# Side-chain changes in a minibinder against an Alkalibacillus NTF2 family protein

The binder covers a surface of strands and loops on a nuclear transport factor 2 (NTF2) family protein from Alkalibacillus, where aromatic and aliphatic side chains lie among acidic ones. It is a helical minibinder of 66 residues. All structures here are computed, and every gain, loss or neutral result is likewise an estimate rather than a measurement.

Target sequence: MNIVCEESCGNAPRKALLRDFSIALTSGDVDAFQDLAVDDLEWQYVGGDKIVGLDQLRHTIQSKGEDNIQELRLENIITHGKTAAVDGVIHYENETYMFCDVYEFNRADKNGKVTKVKSYLIPVPS

Starting binder: NKKKKKKFRAALKLFRKLLKEARETKDKEEREGLIKILREILRFLAEHSKNIRRIQAKKYEIKELQ

A model of the two together, with the target as the first chain:
Amino acid sequence: MNIVCEESCGNAPRKALLRDFSIALTSGDVDAFQDLAVDDLEWQYVGGDKIVGLDQLRHTIQSKGEDNIQELRLENIITHGKTAAVDGVIHYENETYMFCDVYEFNRADKNGKVTKVKSYLIPVPS
Amino acid sequence: NKKKKKKFRAALKLFRKLLKEARETKDKEEREGLIKILREILRFLAEHSKNIRRIQAKKYEIKELQ
């Protein structure tokens, strides 16, 4: 997987966390992000499922599964207080999606953990 | 494993083809049959994929047919 992020995307503790969270989740590496989120994390896929809890998320992700992702592009990482947004593009071999993930944290400081994610994914022509 | 990658790619290709057919058909019985097949393919993809985002997007694409 090729990772593209604008130069400033990791220049603050929370932006670096969001970059790392996005990479880990896109690659299906649950162990890499388990300390970045609360155990009862809520993940809403708009139009899809709501996944509640890191245990349910681990059960859903096949860490030994196939991966044909070519590129994760993080275009914007926006932070404000306990909220943040990350948008970008995911290139698979024959499919492309644009996405926006909206995050909620339990604290505004660098020690905050992710409590909720809402994900929007739209297929686009490849 | 080259065999697993080949099967996974084939399942993705079939999913895209049948999704297009299901979107285009005006026959309710044909669409319901295609939805059942798409769910089976998606179950296979979900069991063999690291890409939860893609799986959730495809789940939504099936729901839109109903």
């Amino acid at each position: 997987m090729n990772i593209v992020c604008e130069e400033s995307c990791g220049n603050a503790p929370r932006k670096a966390l969001l970059r790392d969270f996005s990479i880990a989740l896109t690659s299906g590496d649950v162990d890499a992000f388990q300390d970045l989120a609360v155990d009862d994390l809520e993940w809403q896929y708009v139009g899809g499922d709501k996944i509640v809890g890191l245990d349910q998320l681990r059960h859903t992700i096949q860490s030994k599964g196939e991966d044909n992702i070519q590129e994760l592009r993080l275009e914007n990482i926006i932070t404000h207080g306990k909220t943040a947004a990350v948008d970008g593009v995911i290139h698979y071999e024959n499919e492309t999606y644009m996405f926006c993930d909206v995050y909620e944290f339990n604290r505004a400081d660098k020690n905050g953990k992710v409590t909720k994610v809402k994900s929007y994914l739209i297929p686009v022509p490849s | 494993n080259k065999k697993k990658k080949k099967k996974f790619r084939a399942a993705l290709k079939l999913f895209r083809k049948l999704l297009k057919e299901a979107r285009e058909t005006k026959d309710k019985e044909e669409r319901e049959g295609l939805i059942k097949i798409l769910r089976e393919i998606l179950r296979f993809l979900a069991e063999h994929s690291k890409n939860i985002r893609r799986i959730q997007a495809k789940k939504y694409e099936i729901k839109e047919l109903q």

The binder's third helix lies against the target's strands, while its first helix and the loop before the third meet the target's loops around Glu66 and Glu93. Each step is made on, and compared with, the best design so far, called the reference.

## Step 1: Tyr60 to Ile

Changing binder Tyr60 to Ile, in the third helix, has a neutral predicted effect. Tyr rests against target Gly47, and Ile touches both Gly47 and Gly48. The aromatic ring appears dispensable beside this loop, but the starting design remains the reference.

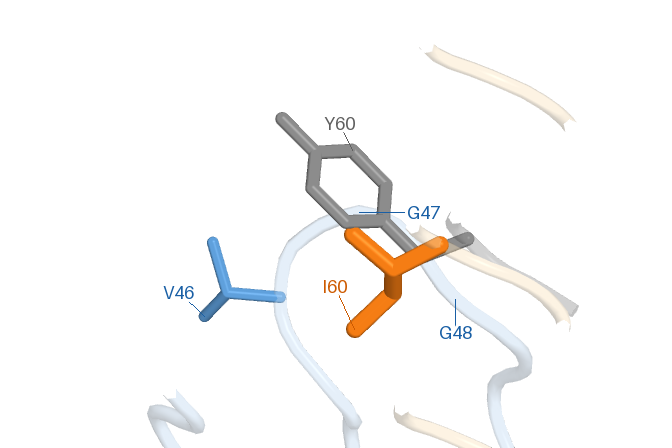
Tyr60 to Ile beside target Val46, Gly47 and Gly48, with the old side chain gray, the new one orange and target residues blue. In every panel, a dashed line is a polar contact in that particular model; the text follows the consensus of the predictions, so the two can differ.

## Step 2: Lys59 to Glu

For Lys59 to Glu, also in the third helix, the predicted effect is strongly negative. Lys packs against target Asp49 and forms a salt bridge with it, whereas the variant cannot be placed reliably on the target. Repulsion between two carboxylates is a likely cause, and Lys59 stays.

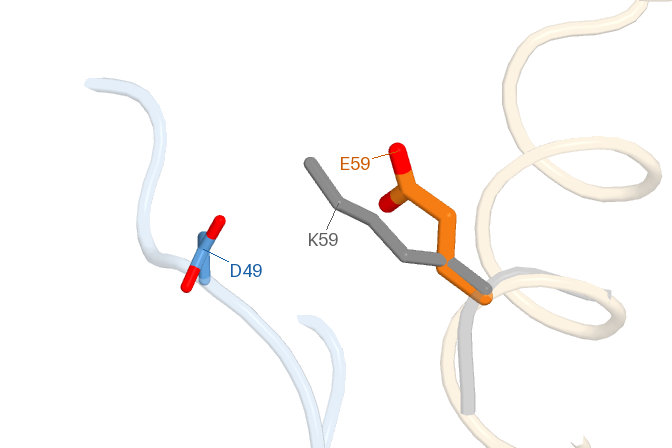
Lys59 to Glu beside target Asp49.

## Step 3: Lys5 to Phe and Ile52 to Val

Together, Lys5 to Phe in the first helix and Ile52 to Val in the third have a large negative predicted effect. Lys5 only grazes target Glu66, and Phe lies against Asn68. Ile52 fills a largely hydrophobic patch of target Tyr45, Ile51, Thr60 and Ile61, which the shorter Val leaves for Trp43. Poorer filling may contribute, but neither change is tested alone, and both are dropped.

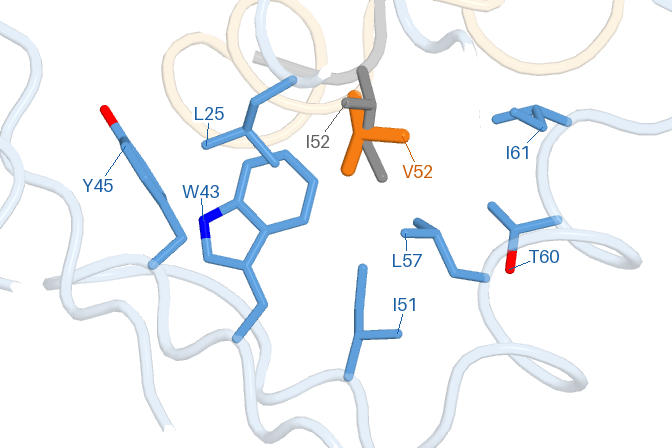
Ile52 to Val among target Trp43, Tyr45, Ile51, Thr60 and Ile61.

## Step 4: Phe8 to Asn

The predicted effect of Phe8 to Asn, in the first helix, is strongly negative. The ring lies against target Glu66, while the small, polar Asn finds no stable partner. Binder His48 also loses its backbone hydrogen bond to Glu66, suggesting that the ring helps position the binder on this loop. Phe8 is retained.

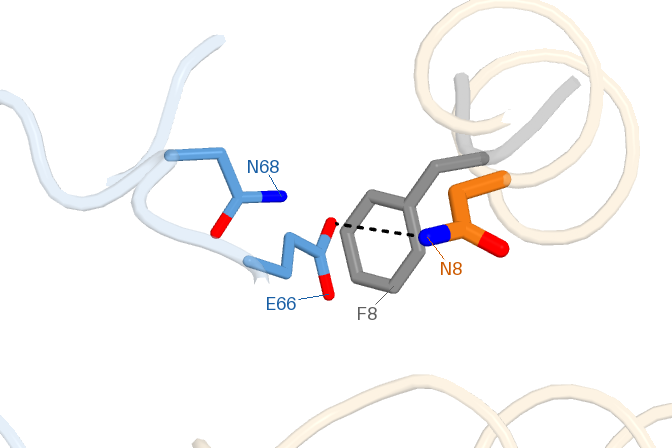
Phe8 to Asn near target Glu66 and Asn68.

## Step 5: Asn51 to Arg

Asn51 to Arg, in the loop before the third helix, has a large negative predicted effect. Asn hydrogen-bonds to target Asp67 and packs against Tyr92. Arg touches both, forms a salt bridge with Asp67, and reaches Ile69 and the backbone of Thr26 and Ser27. These added contacts do not explain the loss, though confining a long, charged side chain may be costly. Asn51 stays.

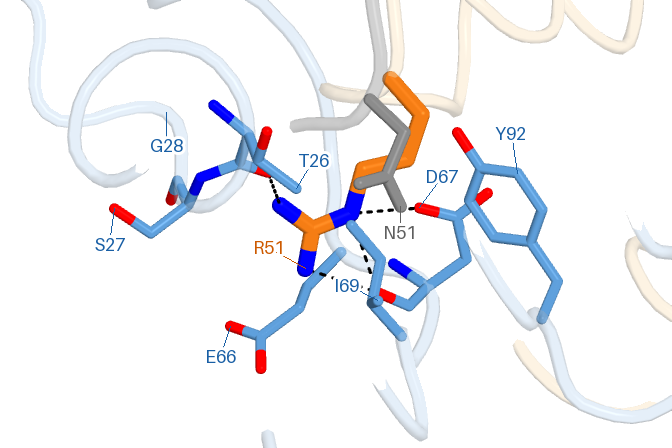
Asn51 to Arg among target Thr26, Ser27, Asp67, Ile69 and Tyr92.

## Step 6: Lys4 to Leu

With Lys4 to Leu, near the start of the first helix, the predicted effect is negative. Lys brushes target Glu66, and Leu makes no lasting contact. The backbone hydrogen bond from binder His48 shifts from Glu66 to Gly65. Even a loosely placed positive charge may help near this acidic loop, and the change is discarded.

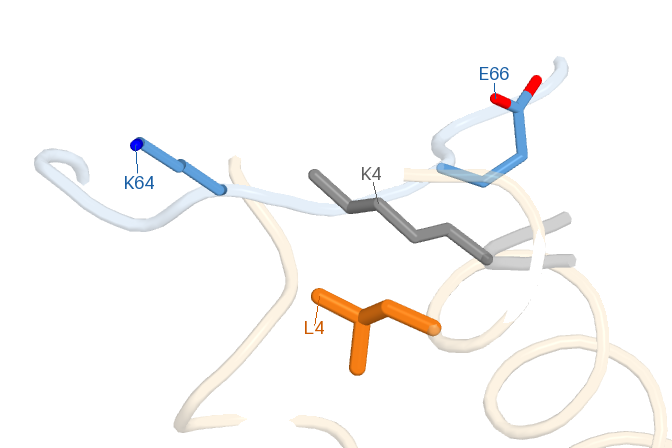
Lys4 to Leu near target Lys64 and Glu66.

## Step 7: Leu12 to Val

Changing Leu12 to Val, in the first helix, has a positive predicted effect. Leu is only in marginal contact with target Asn68, whereas Val packs against Asn94 and Glu95. Binder Ala46 and Ser49 gain backbone hydrogen bonds to Gln62, and Lys50 bonds to Asn68, although Ala57 leaves Leu121. The smaller side chain may let the binder settle more favorably. This variant becomes the reference.

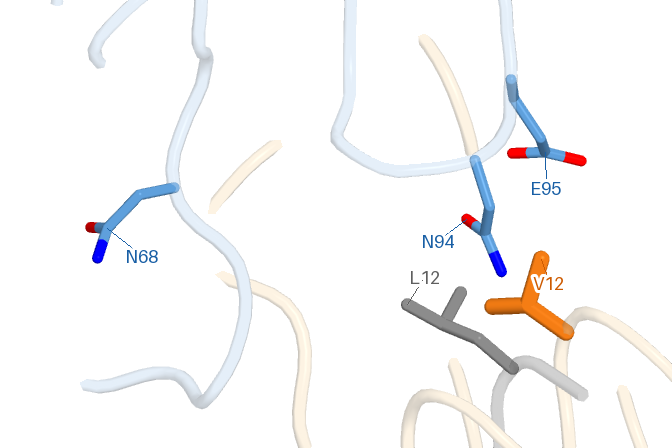
Leu12 to Val near target Asn68, Asn94 and Glu95.

## Step 8: Lys4 to Arg and Gln56 to Leu

The predicted effect is strongly negative for Lys4 to Arg combined with Gln56 to Leu in the third helix. In the reference, Lys4 touches target Glu66, and Gln56 packs against Tyr45 while hydrogen-bonding to the side chain and backbone of Asp49. The variant has no dependable modelled position. Leu cannot make those hydrogen bonds, which is a plausible but unisolated cause. Neither change is kept.

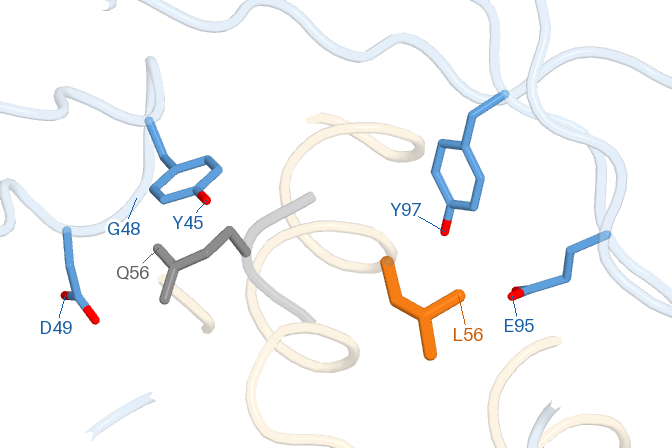
Gln56 to Leu near target Tyr45 and Asp49, with the variant laid onto the earlier design's pose.

## Step 9: His48 to Arg

His48 to Arg, in the second helix, is negative in its predicted effect. The backbone hydrogen bond to target Glu66 gives way to simple packing, without a salt bridge. Binder Ser49 and Lys50 also lose their bonds to Gln62 and Asn68. Backbone alignment seems to matter more here than charge, and His48 remains.

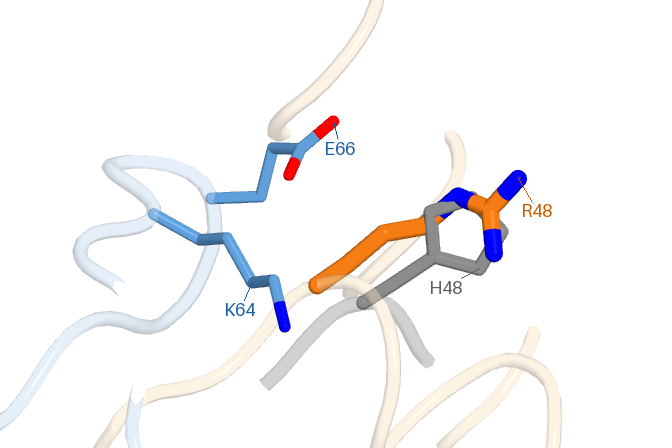
His48 to Arg near target Lys64 and Glu66.

## Step 10: Lys4 to Glu

A negative predicted effect follows from Lys4 to Glu. The contact with target Glu66 disappears, as do the bonds from binder Ala46 and Ser49 to Gln62. Since uncharged Leu also fares worse, loss of the positive charge may matter as much as any repulsion. Lys4 is kept.

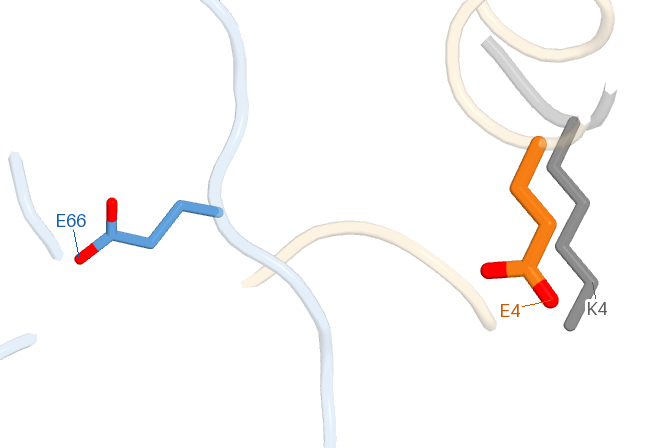
Lys4 to Glu near target Glu66.

## Step 11: His48 to Ile and Tyr60 to Trp

Pairing His48 to Ile with Tyr60 to Trp gives a large negative predicted effect. The backbone bond at position 48 moves from target Glu66 to Gly65, and binder Lys5 and Phe8 lose contact with Glu66. Trp, like Tyr, rests on Gly47. The disturbance around Glu66 may be responsible, but the changes cannot be separated, and both are dropped.

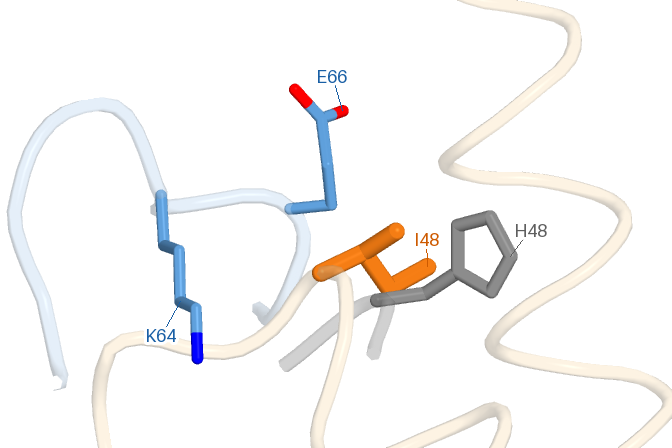
His48 to Ile near target Lys64 and Glu66.

## Step 12: Phe8 to Tyr and Lys63 to Arg

For Phe8 to Tyr with Lys63 to Arg, late in the third helix, the predicted effect is strongly negative. Tyr hydrogen-bonds to target Asp67 but gives up the packing that Phe has against Glu66. Arg keeps the bond from Lys to the Gly47 backbone, adding another to Gly48 and a salt bridge with Asp49. Lost contacts with Gln62 and Asn94 elsewhere may outweigh these additions. The reference stands.

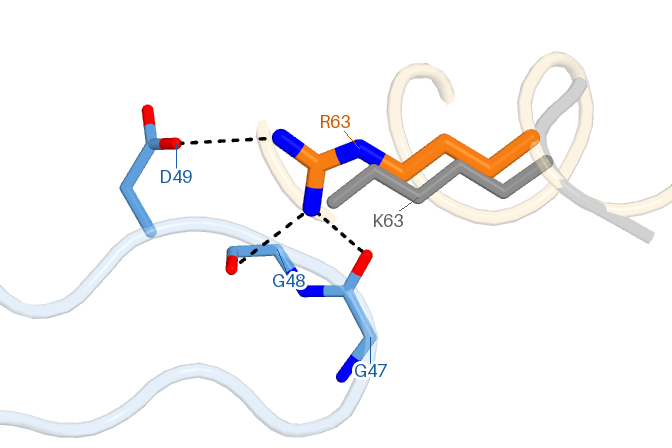
Lys63 to Arg beside target Gly47, Gly48 and Asp49.

## Step 13: Glu47 to Asp and Arg53 to Phe

Glu47 to Asp in the second helix and Arg53 to Phe in the third have a negative predicted effect together. The faint contact of Glu47 with target Gln62 vanishes. Arg53 packs against Leu25 and Ile90 and pairs with Asp101, while Phe contacts Ile90, Tyr97, Phe99 and Leu121. The ring suits these hydrophobic neighbors but cannot form the salt bridge, which may account for the decline. Both changes are discarded.

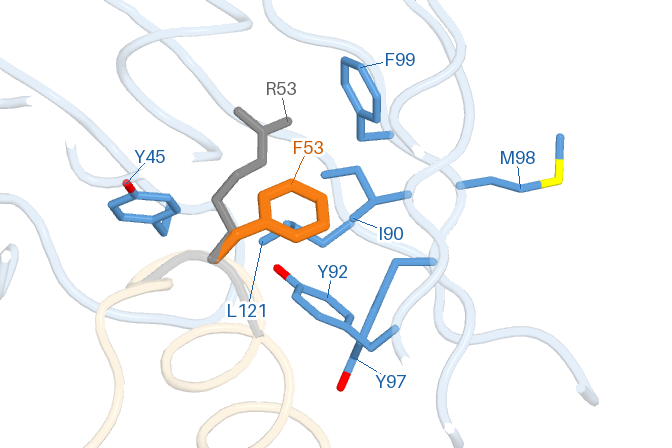
Arg53 to Phe among target Ile90, Tyr97, Phe99 and Leu121.

## Step 14: Lys5 to Arg and Arg54 to Leu

The predicted effect of Lys5 to Arg with Arg54 to Leu, in the third helix, is neutral. Arg5 adds a salt bridge to the existing contact with target Glu66. Leu54 gives up salt bridges with Asp67 and Glu95, but still packs against Tyr92, gains a backbone hydrogen bond to it and reaches Tyr97. Gains and losses may cancel, and the reference is unchanged.

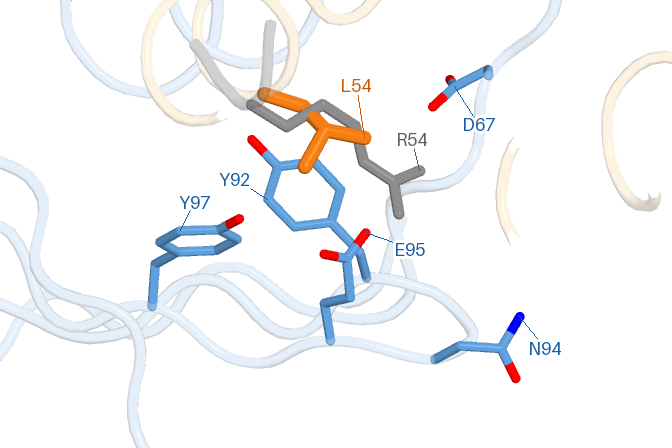
Arg54 to Leu among target Asp67, Tyr92, Glu95 and Tyr97.

## Step 15: Phe8 to Met

Phe8 to Met produces a strongly negative predicted effect. Phe lies against target Glu66 and Asp67, whereas Met scarcely reaches Asp67, and binder Lys4 and Lys5 lose Glu66. With the Asn result, this suggests that the broad, rigid ring supplies something that hydrophobicity alone does not. Phe8 stays.

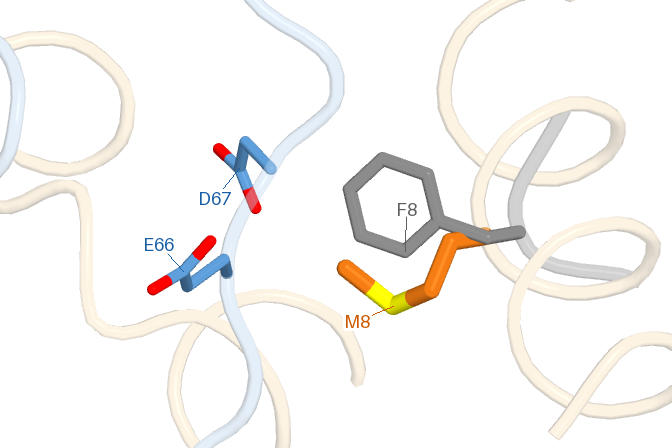
Phe8 to Met near target Glu66 and Asp67.

## Step 16: Arg54 to Gln and Tyr60 to Ile

When Arg54 to Gln is combined with Tyr60 to Ile, the predicted effect is positive. Gln replaces the salt bridges to target Asp67 and Glu95 with a hydrogen bond to Glu95 and a backbone bond to Tyr92, packing against both. Ile60 extends the Gly47 contact to hydrophobic Val46 and Leu121. Binder Lys50 gains a backbone bond to Glu66, while Lys4 and Lys5 leave it.

Ile60 alone is neutral in step 1, but on a different reference, so the credit cannot be divided. Both changes enter the new reference.

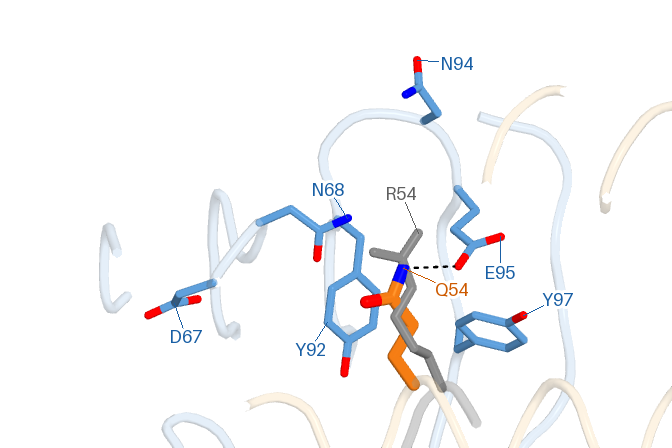
Arg54 to Gln among target Asp67, Tyr92 and Glu95.

## Step 17: Val12 to Ala and Ile60 to Tyr

Val12 to Ala together with Ile60 to Tyr has a neutral predicted effect. Val12 by now only skims target Asn68, Asn94 and Glu95, so Ala has little to lose. Tyr60 keeps Gly47 but not Val46 or Leu121, while binder Lys50 gains a salt bridge with Asp67, perhaps in compensation. Neither change is adopted.

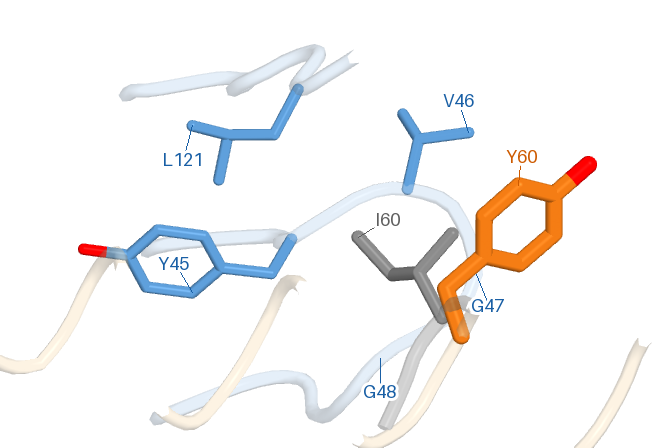
Ile60 to Tyr near target Val46, Gly47 and Leu121.

## The resulting design

The best design is that of step 16, carrying Leu12 to Val, Arg54 to Gln and Tyr60 to Ile. Relative to the start, the predicted effect is large and positive, and the interface is modelled with confidence.

Final binder: NKKKKKKFRAAVKLFRKLLKEARETKDKEEREGLIKILREILRFLAEHSKNIRQIQAKKIEIKELQ

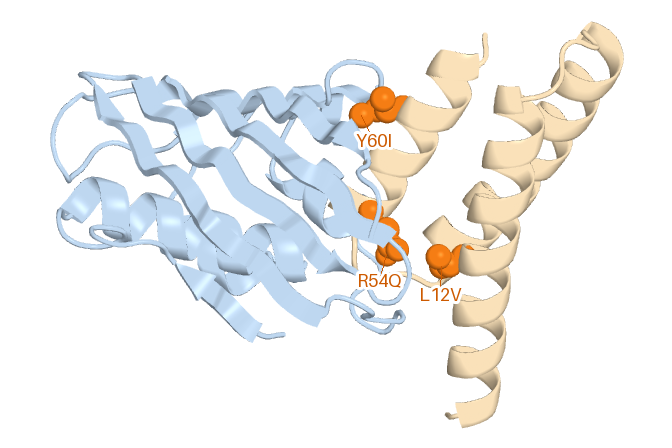
The whole final complex, with the target pale blue, the binder pale orange and side chains that differ from the start as orange spheres.

## What the target wants from a binder

The predictions favor a third helix that combines hydrophobic packing with partners for the target's acidic residues. Binder Ile52 fills the patch at target Ile51, Thr60 and Ile61, Arg53 pairs with Asp101, and Gln56 and Lys59 hold Asp49. The evidence is most direct for Lys59, since the others are changed only in pairs. Gln54 against target Tyr92 and Glu95 is favored together with Ile60, although both positions appear tolerant.

Around the target's Glu66 loop, the predictions favor Phe at binder position 8, Lys at 4, the compact Asn at 51, and His at 48 with its backbone bond intact. Val is preferred to Leu at 12, and Arg9 and Arg16 pair with target Glu93 and Glu95.

The models disfavor acidic side chains facing Asp49 or Glu66, replacement of Phe8, and Arg at 48 or 51. An added salt bridge does not by itself improve predicted binding, and several unfavorable variants gain one or more local contacts while losing the fit along the target's Gln62 to Asn68 loop.